The starting design was a 126-residue nanobody set against helices of an Hpt domain-containing protein from Maricaulis, which it contacted through all three CDR loops.

Target: MSDWRSKPDLDDQIVSTLIAAVGSDAFVEMRGQFIDDLKNLRHAYKEEAGRGDTGSASQTAHALKGAAANIGLVRLSSLAAILEAGDTAAAVDLDTVFEAAVGCLEDAG

Starting nanobody: EVQLLESGGGLVQAGDSLRLSCAASGRTSRIYLMGWFRQAPGKEREFVAAINLIFGDTYYADSVKGRFTISRDNAKNTVYLQMNSLKPEDTAIYYCAATGSFNPGYFARGRGKYYWGQGTQVTVSS

Folding the sequences together gives this model.
């Protein structure tokens, strides 16, 4: 299993392909909603993990992994996979990786 | 400003199959998830299935996994629910729903703003 720290924040090729498919204006609107959804997933994960609900936390991490992968946030997706597997110690890095991921998406459009 | 039109409901025998359709019209460009809920008499509305219209990911309630398949035709703005091996317990009004969120958990929990169809009755007799 690759170390998430070695992954780039964003796979630009995935973003370029998506922009080509939907157009720049549609991508900007979609990106905004997508970032909001990611923020909600991070919040839910932290709440669930913080109260010891490991089942719900793992399911939320799975959703975060899939959402991140779809738009090319490979580092965030790799970290989410570790969280899904139950390594809650890795959660200390979640906010830092998440904020870098959002920054990369905002610059991509 | 999004309208959803369901079709395909009816009365069938246990073990039969049925296909529901949901056509979306109006301002559909910001609809990213579509799916189905159902409500049996005296019960709360429950999530059945959803599909991400951009990435194609599908999501199912445990009670229908392996029996129901959700699919899409983006050119027609239409989503389908293929229901196989129907049981009397599947009897319900089936509602199409659409949202501008990508998060299926929020969709399943009914959070956020949703567009709803009027519903189509599915009745499965013994």
């Amino acid at each position: 299993m690759s170390d998430w720290r070695s992954k780039p924040d964003l796979d630009d090729q995935i973003v370029s392909t998506l922009i080509a498919a939907v157009g720049s204006d549609a991508f900007v609107e979609m990106r905004g909603q997508f970032i909001d959804d990611l923020k909600n997933l991070r919040h839910a994960y932290k709440e669930e993990a913080g109260r010891g609900d490991t089942g719900s936390a793992s399911q939320t991490a799975h959703a975060l992994k899939g959402a991140a992968a779809n738009i090319g946030l490979v580092r965030l997706s790799s970290l989410a996979a570790i969280l899904e597997a139950g390594d809650t110690a890795a959660a200390v890095d979640l906010d830092t990786v998440f904020e870098a991921a959002v920054g990369c998406l905002e610059d991509a459009g | 400003e999004v309208q959803l039109l369901e079709s395909g409901g009816g009365l069938v025998q246990a073990g039969d199959s049925l296909r529901l359709s949901c056509a979306a019209s109006g301002r559909t460009s910001r609809i990213y998830l579509m799916g189905w809920f159902r409500q049996a008499p005296g019960k709360e509305r429950e999530f059945v299935a959803a599909i991400n219209l951009i990435f194609g990911d599908t999501y199912y309630a445990d009670s229908v996994k392996g029996r129901f398949t959700i699919s899409r035709d983006n050119a027609k703005n239409t989503v389908y629910l293929q229901m196989n091996s129907l049981k009397p317990e599947d009897t319900a009004i089936y509602y199409c729903a659409a949202t501008g969120s990508f998060n299926p958990g929020y969709f399943a929990r009914g959070r956020g703003k949703y567009y709803w169809g009027q519903g189509t009755q599915v009745t499965v007799s013994s």

Numbering runs sequentially along each chain and follows no antibody scheme. In CDR1, the binder's Arg30 formed a salt bridge with target Glu29, and Tyr32 lay against target Met30 and Gln33. In CDR2, Ile54 touched target Met30, Phe55 rested on target Leu18 and Asn70, and Asp57 hydrogen-bonded to that same asparagine. In CDR3, Ser101, Phe102 and Asn103 gathered around target Asp37, with Phe102 also covering target Met30, Gln33 and Phe34, and Asn103 reaching target Leu41. The binder's Tyr106 sat against target Asn40.

All structures and outcomes here come from computational predictions assessed at the interface, and none was measured. Each step made one change to the binder and was compared with the running best.

The first step was T99A, at a CDR3 threonine with no lasting contact with the target. The variant ranked better and became the running best. Alanine made no steady contact either, so the interface does not explain the gain. Removing a β-branched side chain near the base of the loop may have let CDR3 settle more comfortably.

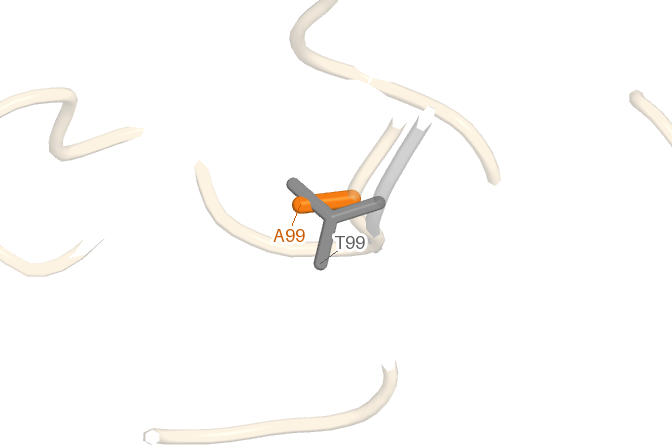
T99A, with the old side chain in gray and the new one in orange; target residues are blue in these close-ups, though none is near enough to appear here. The close-ups each come from a single predicted structure, whose polar contacts are dashed; the description keeps to bonds found in a majority of the models.

Next came F102L, at the CDR3 phenylalanine that lay across target Met30, Gln33 and Phe34 while its backbone hydrogen-bonded to Asp37. The predicted effect was strongly negative, and the change was dropped. The model could not place this variant on the target with confidence. Leucine is hydrophobic too, but it probably covers too little of the surface that the flat ring spanned.

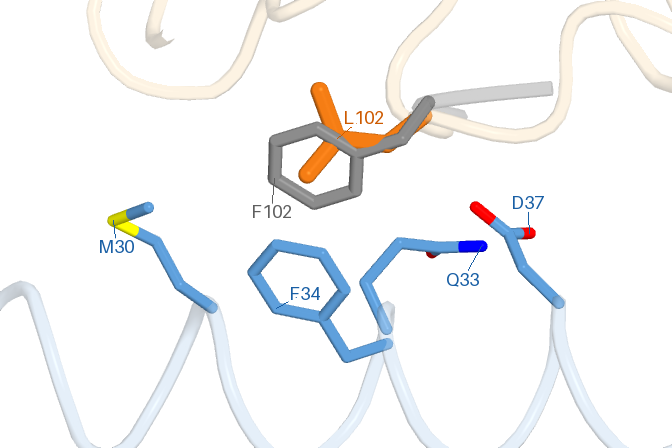
F102L laid onto the earlier design's pose, with target Met30, Gln33, Phe34 and Asp37.

R30Y replaced the CDR1 arginine that paired with target Glu29. This design ranked far worse and was set aside. No reliable binding pose emerged. Tyrosine has no positive charge to offer a glutamate, so loss of the salt bridge is the likely cause, although a poorly fitting ring could have contributed.

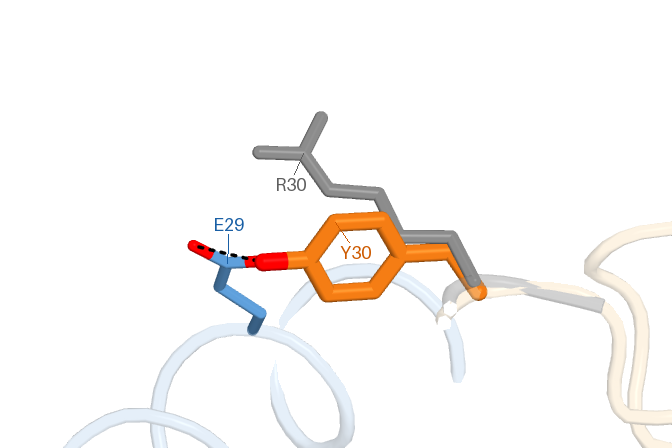
R30Y shown with target Glu29.

G105L put a side chain on a CDR3 glycine that had no steady contact with the target. The modelled interface improved, and the running best now carried T99A and G105L. The leucine reached target Gln59, Thr60 and Ala63. Elsewhere, the binder's Tyr59 and Arg109 both gained hydrogen bonds to target Gln59, and Arg30 added close contact with Glu29. The leucine seems to have covered unused surface, perhaps steadying nearby polar contacts as well.

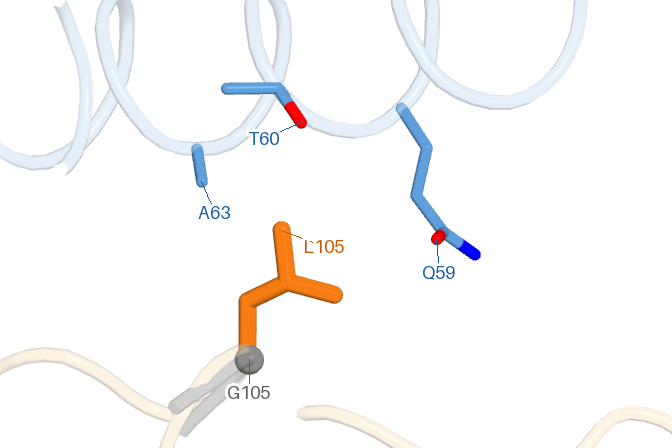
G105L shown with target Gln59, Thr60 and Ala63.

F55H altered the CDR2 phenylalanine, which in the running best nestled against target Leu18, Phe34 and Asn70. By the model, the variant was much less likely to bind, so Phe55 stayed. Its position on the target was uncertain. Histidine keeps a flat ring, but a smaller and more polar one, which plausibly makes a poor partner for leucine and phenylalanine.

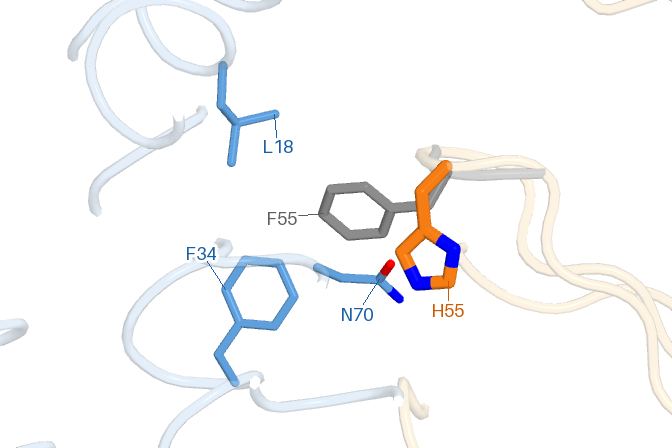
F55H laid onto the earlier design's pose, with target Leu18, Phe34 and Asn70.

F55R put arginine in place of the same ring, between target Leu18, Phe34 and Asn70. It ranked far below the running best and was discarded. The prediction gave no trustworthy complex. Placing a charge against a largely nonpolar patch would be costly, since the side chain would give up water with little in return.

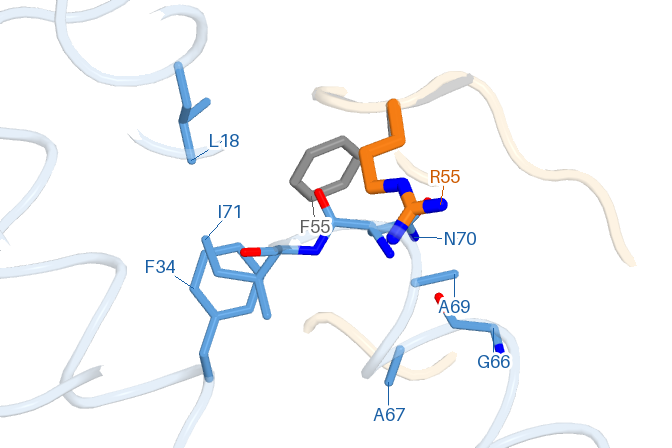
F55R laid onto the earlier design's pose, with target Leu18, Phe34, Gly66, Ala67, Ala69, Asn70 and Ile71.

With F55I, the phenylalanine touching target Leu18, Phe34 and Asn70 gave way to an aliphatic side chain. The change was expected to hurt badly and was not kept. Again the nanobody had no well-defined placement. Because isoleucine is thoroughly hydrophobic, polarity cannot be the whole explanation at this position, and the ring's size and shape probably matter too.

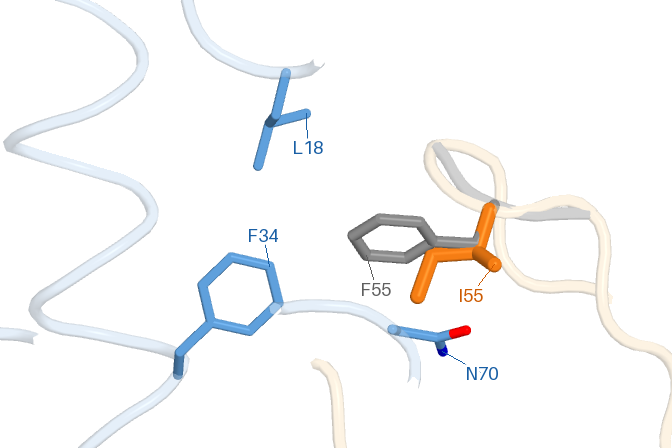
F55I laid onto the earlier design's pose, with target Leu18, Phe34 and Asn70.

The following step, G100Q, changed a CDR3 glycine that only grazed target Gln33. The ranking was essentially unchanged, and the running best kept its glycine. Gln100 formed a hydrogen bond to Gln33, but through its backbone. The position evidently had room for a longer side chain without, it seems, much for that side chain to do.

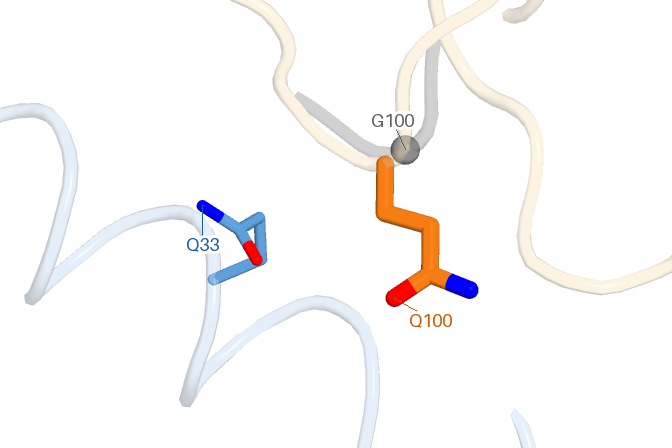
G100Q shown with target Gln33.

I54V trimmed one carbon from the CDR2 isoleucine resting on target Met30. The predicted effect was neutral, so Ile54 remained. Valine still touched Met30, which suggests that either branched hydrophobic residue can supply this contact, in contrast to the demanding position next door.

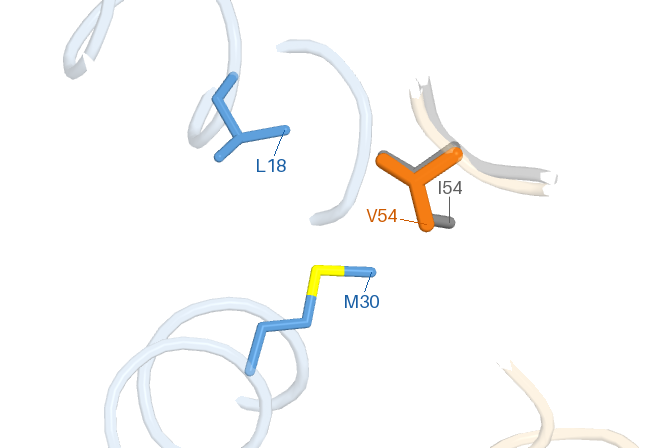
I54V shown with target Leu18 and Met30.

L105H exchanged the leucine lying on target Gln59, Thr60 and Ala63 for histidine. The modelled interface deteriorated, and leucine was retained. Histidine still touched Gln59 and Thr60 and even hydrogen-bonded to the threonine. However, it lost Ala63, and the bonds from the binder's Tyr59 and Arg109 to target Gln59 disappeared. The new polar contact apparently did not repay the loss of nonpolar fit and neighboring bonds.

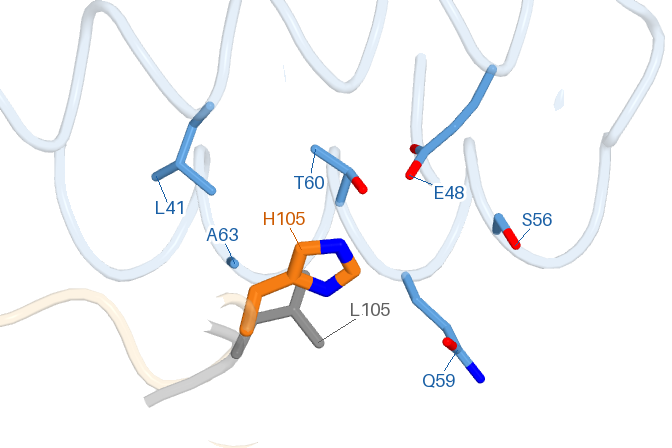
L105H shown with target Leu41, Glu48, Ser56, Gln59, Thr60 and Ala63.

F55Q returned to the CDR2 ring that met target Leu18, Phe34 and Asn70. This variant ranked much worse and went no further. The model found no dependable way to seat it. An amide could in principle hydrogen-bond with Asn70, but it would be a poor substitute for the broad nonpolar face presented to Leu18 and Phe34.

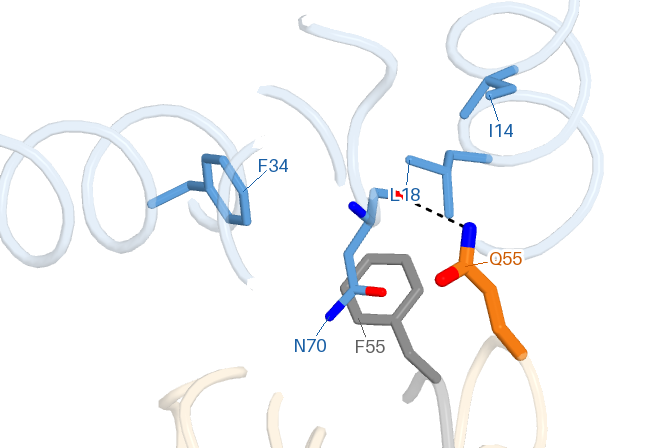
F55Q shown with target Ile14, Leu18, Phe34 and Asn70.

F102L was then tried on the running best that now included Leu105. The phenylalanine still spanned target Met30, Gln33 and Phe34, with its backbone bonded to Asp37. The predicted effect was negative, and the change was again rejected. This time there was a defined pose, in which leucine kept Met30, Phe34 and the backbone bond but lost Gln33. The added contacts from G105L may have helped hold the complex together, though leucine still seemed too small for the site.

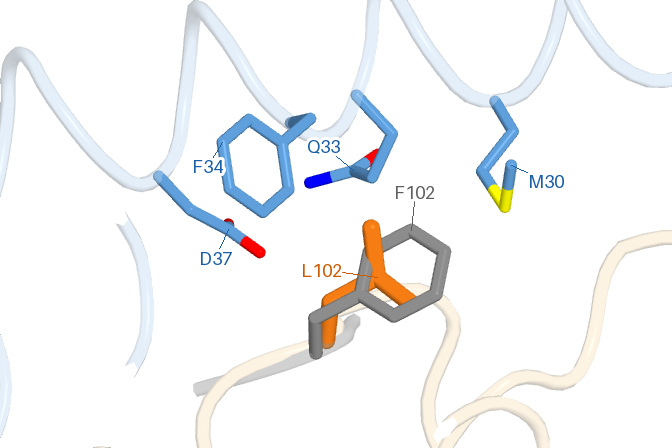
F102L shown with target Met30, Gln33, Phe34 and Asp37.

L105I swapped the leucine against target Gln59, Thr60 and Ala63 for its isomer. The two designs ranked about level, and Leu105 stayed. Isoleucine touched Gln59 and Ala63 but not Thr60, and the binder's Ser101 lost its hydrogen bond to target Asp37. Read alongside glycine and histidine, this suggests that aliphatic bulk matters more here than the exact branching.

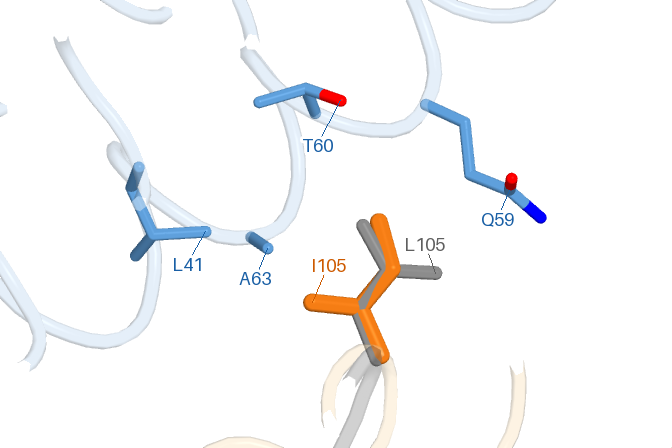
L105I shown with target Leu41, Gln59, Thr60 and Ala63.

In F55M, methionine took over from the phenylalanine set against target Leu18, Phe34 and Asn70. The model judged binding far less likely, and the running best was left as it was. No convincing pose was obtained. Even a long, adaptable hydrophobic chain could not stand in for the ring. Taken together, the replacements point to a need for a side chain that is large, flat and nonpolar all at once.

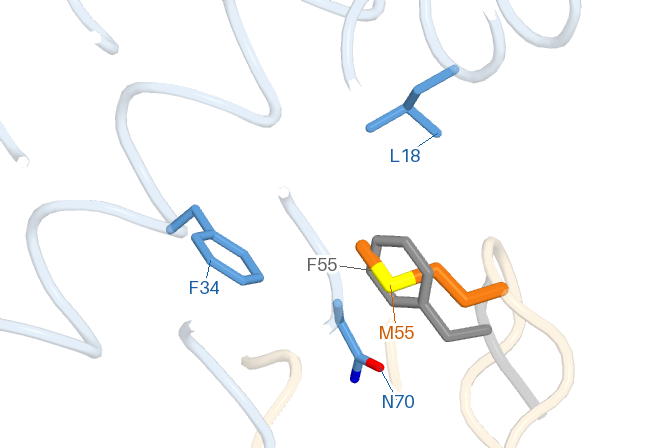
F55M shown with target Leu18, Phe34 and Asn70.

F102Q introduced a polar side chain where the CDR3 ring had covered target Met30, Gln33 and Phe34, beside the backbone bond to Asp37. It ranked worse and was not adopted. Glutamine kept Phe34 and the backbone bond but lost Met30 and Gln33. Farther away, Arg30 lost its close packing with target Glu29, and the binder's Tyr59 lost its bond to target Gln59. Thinner coverage of the central patch may have loosened the edges too.

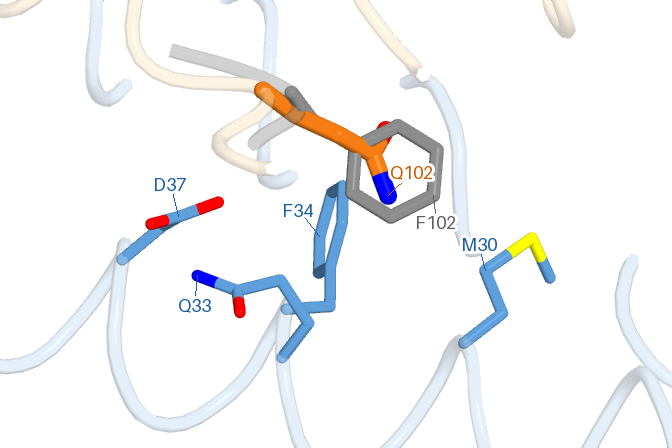
F102Q shown with target Met30, Gln33, Phe34 and Asp37.

F102I placed a β-branched residue at that same site on target Met30, Gln33, Phe34 and Asp37. The modelled interface deteriorated sharply, so Phe102 was kept. Isoleucine retained only Phe34 and the backbone bond to Asp37. Glutamine had kept the same local contacts with a milder penalty, so these do not explain the size of the drop. Branching close to the backbone might be awkward here, and hydrophobicity alone did not appear to be enough.

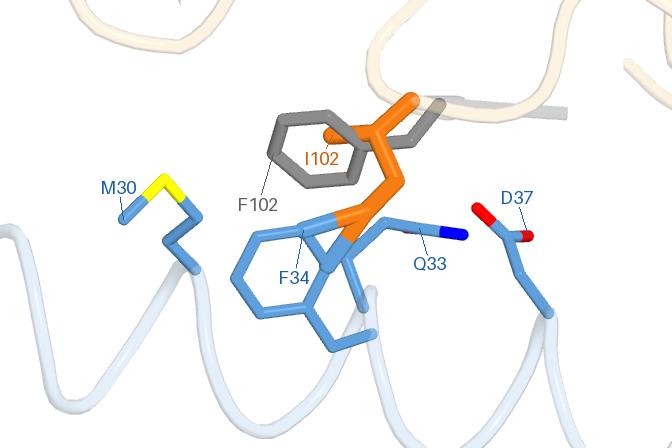
F102I shown with target Met30, Gln33, Phe34 and Asp37.

Y106F removed the hydroxyl from a CDR3 tyrosine that, in the running best, only brushed target Asn40. The change was expected to help, and it joined T99A and G105L in the running best. Phenylalanine lay against both Asn40 and Ala44, although the binder's Tyr59 lost its hydrogen bond to target Gln59. Without a hydroxyl needing water or a partner, the ring could probably settle closer to the helix.

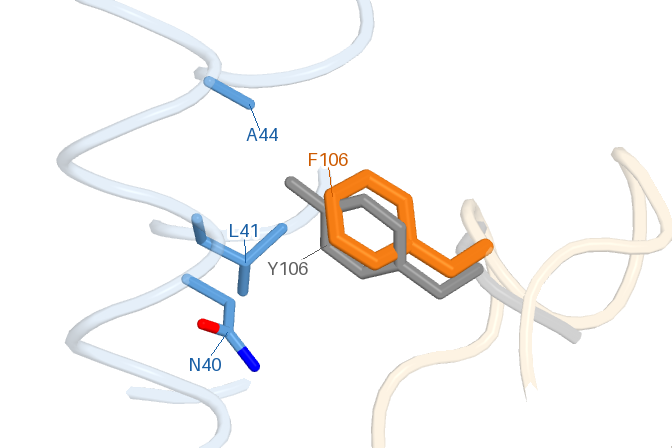
Y106F shown with target Asn40, Leu41 and Ala44.

D57S shortened the CDR2 aspartate that hydrogen-bonded to target Asn70. The result ranked below the running best, and the aspartate stayed. Serine made no consistent contact with the target, while the binder's Asn103 gained a backbone hydrogen bond to target Asp37. Serine can form hydrogen bonds, but it probably lacked the reach for Asn70, and the bond gained elsewhere did not appear to compensate.

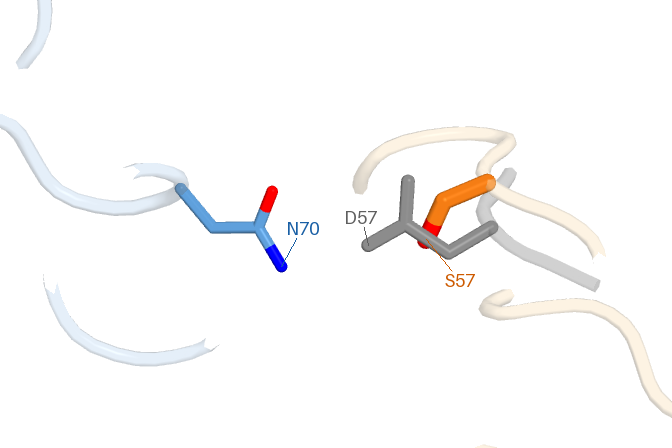
D57S shown with target Asn70.

G112I added a branched side chain at a CDR3 glycine with no regular target contact. The predicted effect was positive, and this variant became the running best. Isoleucine had no steady contact either, and Leu105 lost its touch on target Gln59, so the contacts do not account for the improvement. Replacing a flexible glycine may have restrained the loop or supported it from within the nanobody.

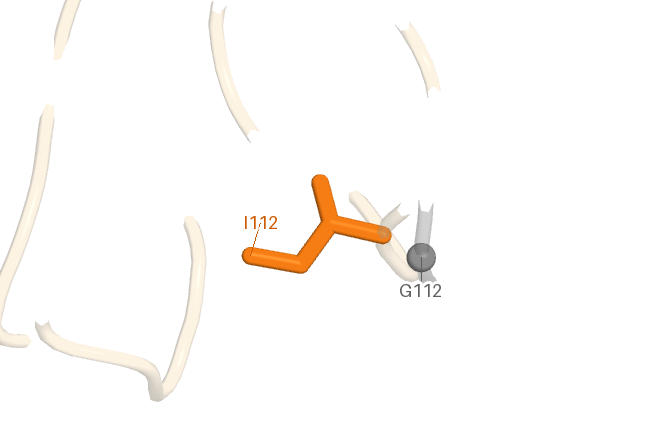
G112I, with no target residue near enough to be drawn.

That design was the best overall. It carried T99A, G105L, Y106F and G112I, ranked far better than the start, and had a confidently predicted interface.

Final nanobody: EVQLLESGGGLVQAGDSLRLSCAASGRTSRIYLMGWFRQAPGKEREFVAAINLIFGDTYYADSVKGRFTISRDNAKNTVYLQMNSLKPEDTAIYYCAAAGSFNPLFFARGRIKYYWGQGTQVTVSS

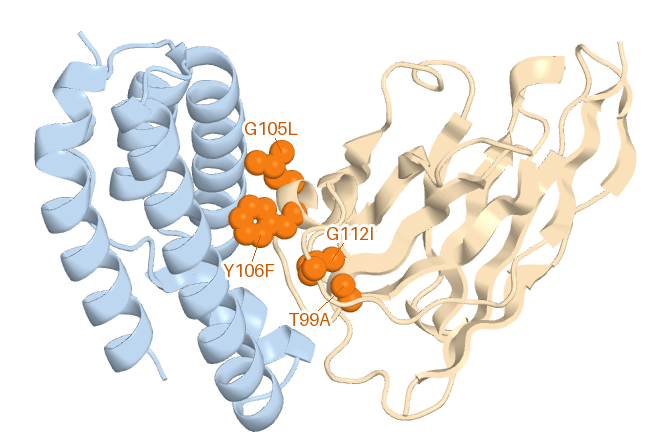
The whole final complex, with the target in pale blue, the binder in pale orange and the side chains that differ from the start as orange spheres.

The predictions favor a binder that keeps phenylalanine at both 55 and 102. In the final model, Phe55 rested on target Leu18 and Asn70, while Phe102 covered target Met30, Gln33 and Phe34. Every replacement tried, polar or aliphatic, ranked worse, with position 55 the less forgiving. Tyrosine and tryptophan were not tested at either site.

Around those rings, the predictions favor a positive charge at binder position 30 for target Glu29, and aspartate at 57 for target Asn70. Position 54 accepted either isoleucine or valine against target Met30. The binder's Tyr32, Ser101 and Asn103 also held their contacts in the final model, the latter two at target Asp37, and Arg109 bonded to target Gln59, but none of these was varied.

The modelled gains at the interface came from nonpolar side chains in CDR3: leucine at 105 near target Thr60, where isoleucine did about as well, and phenylalanine at 106 against target Asn40. Ala99 and Ile112 were also favored, probably through the loop's own structure. The things to avoid, by these predictions, are giving up either central ring, removing the salt bridge, shortening Asp57, and trading aliphatic contact at 105 for a polar side chain, even one that adds a hydrogen bond.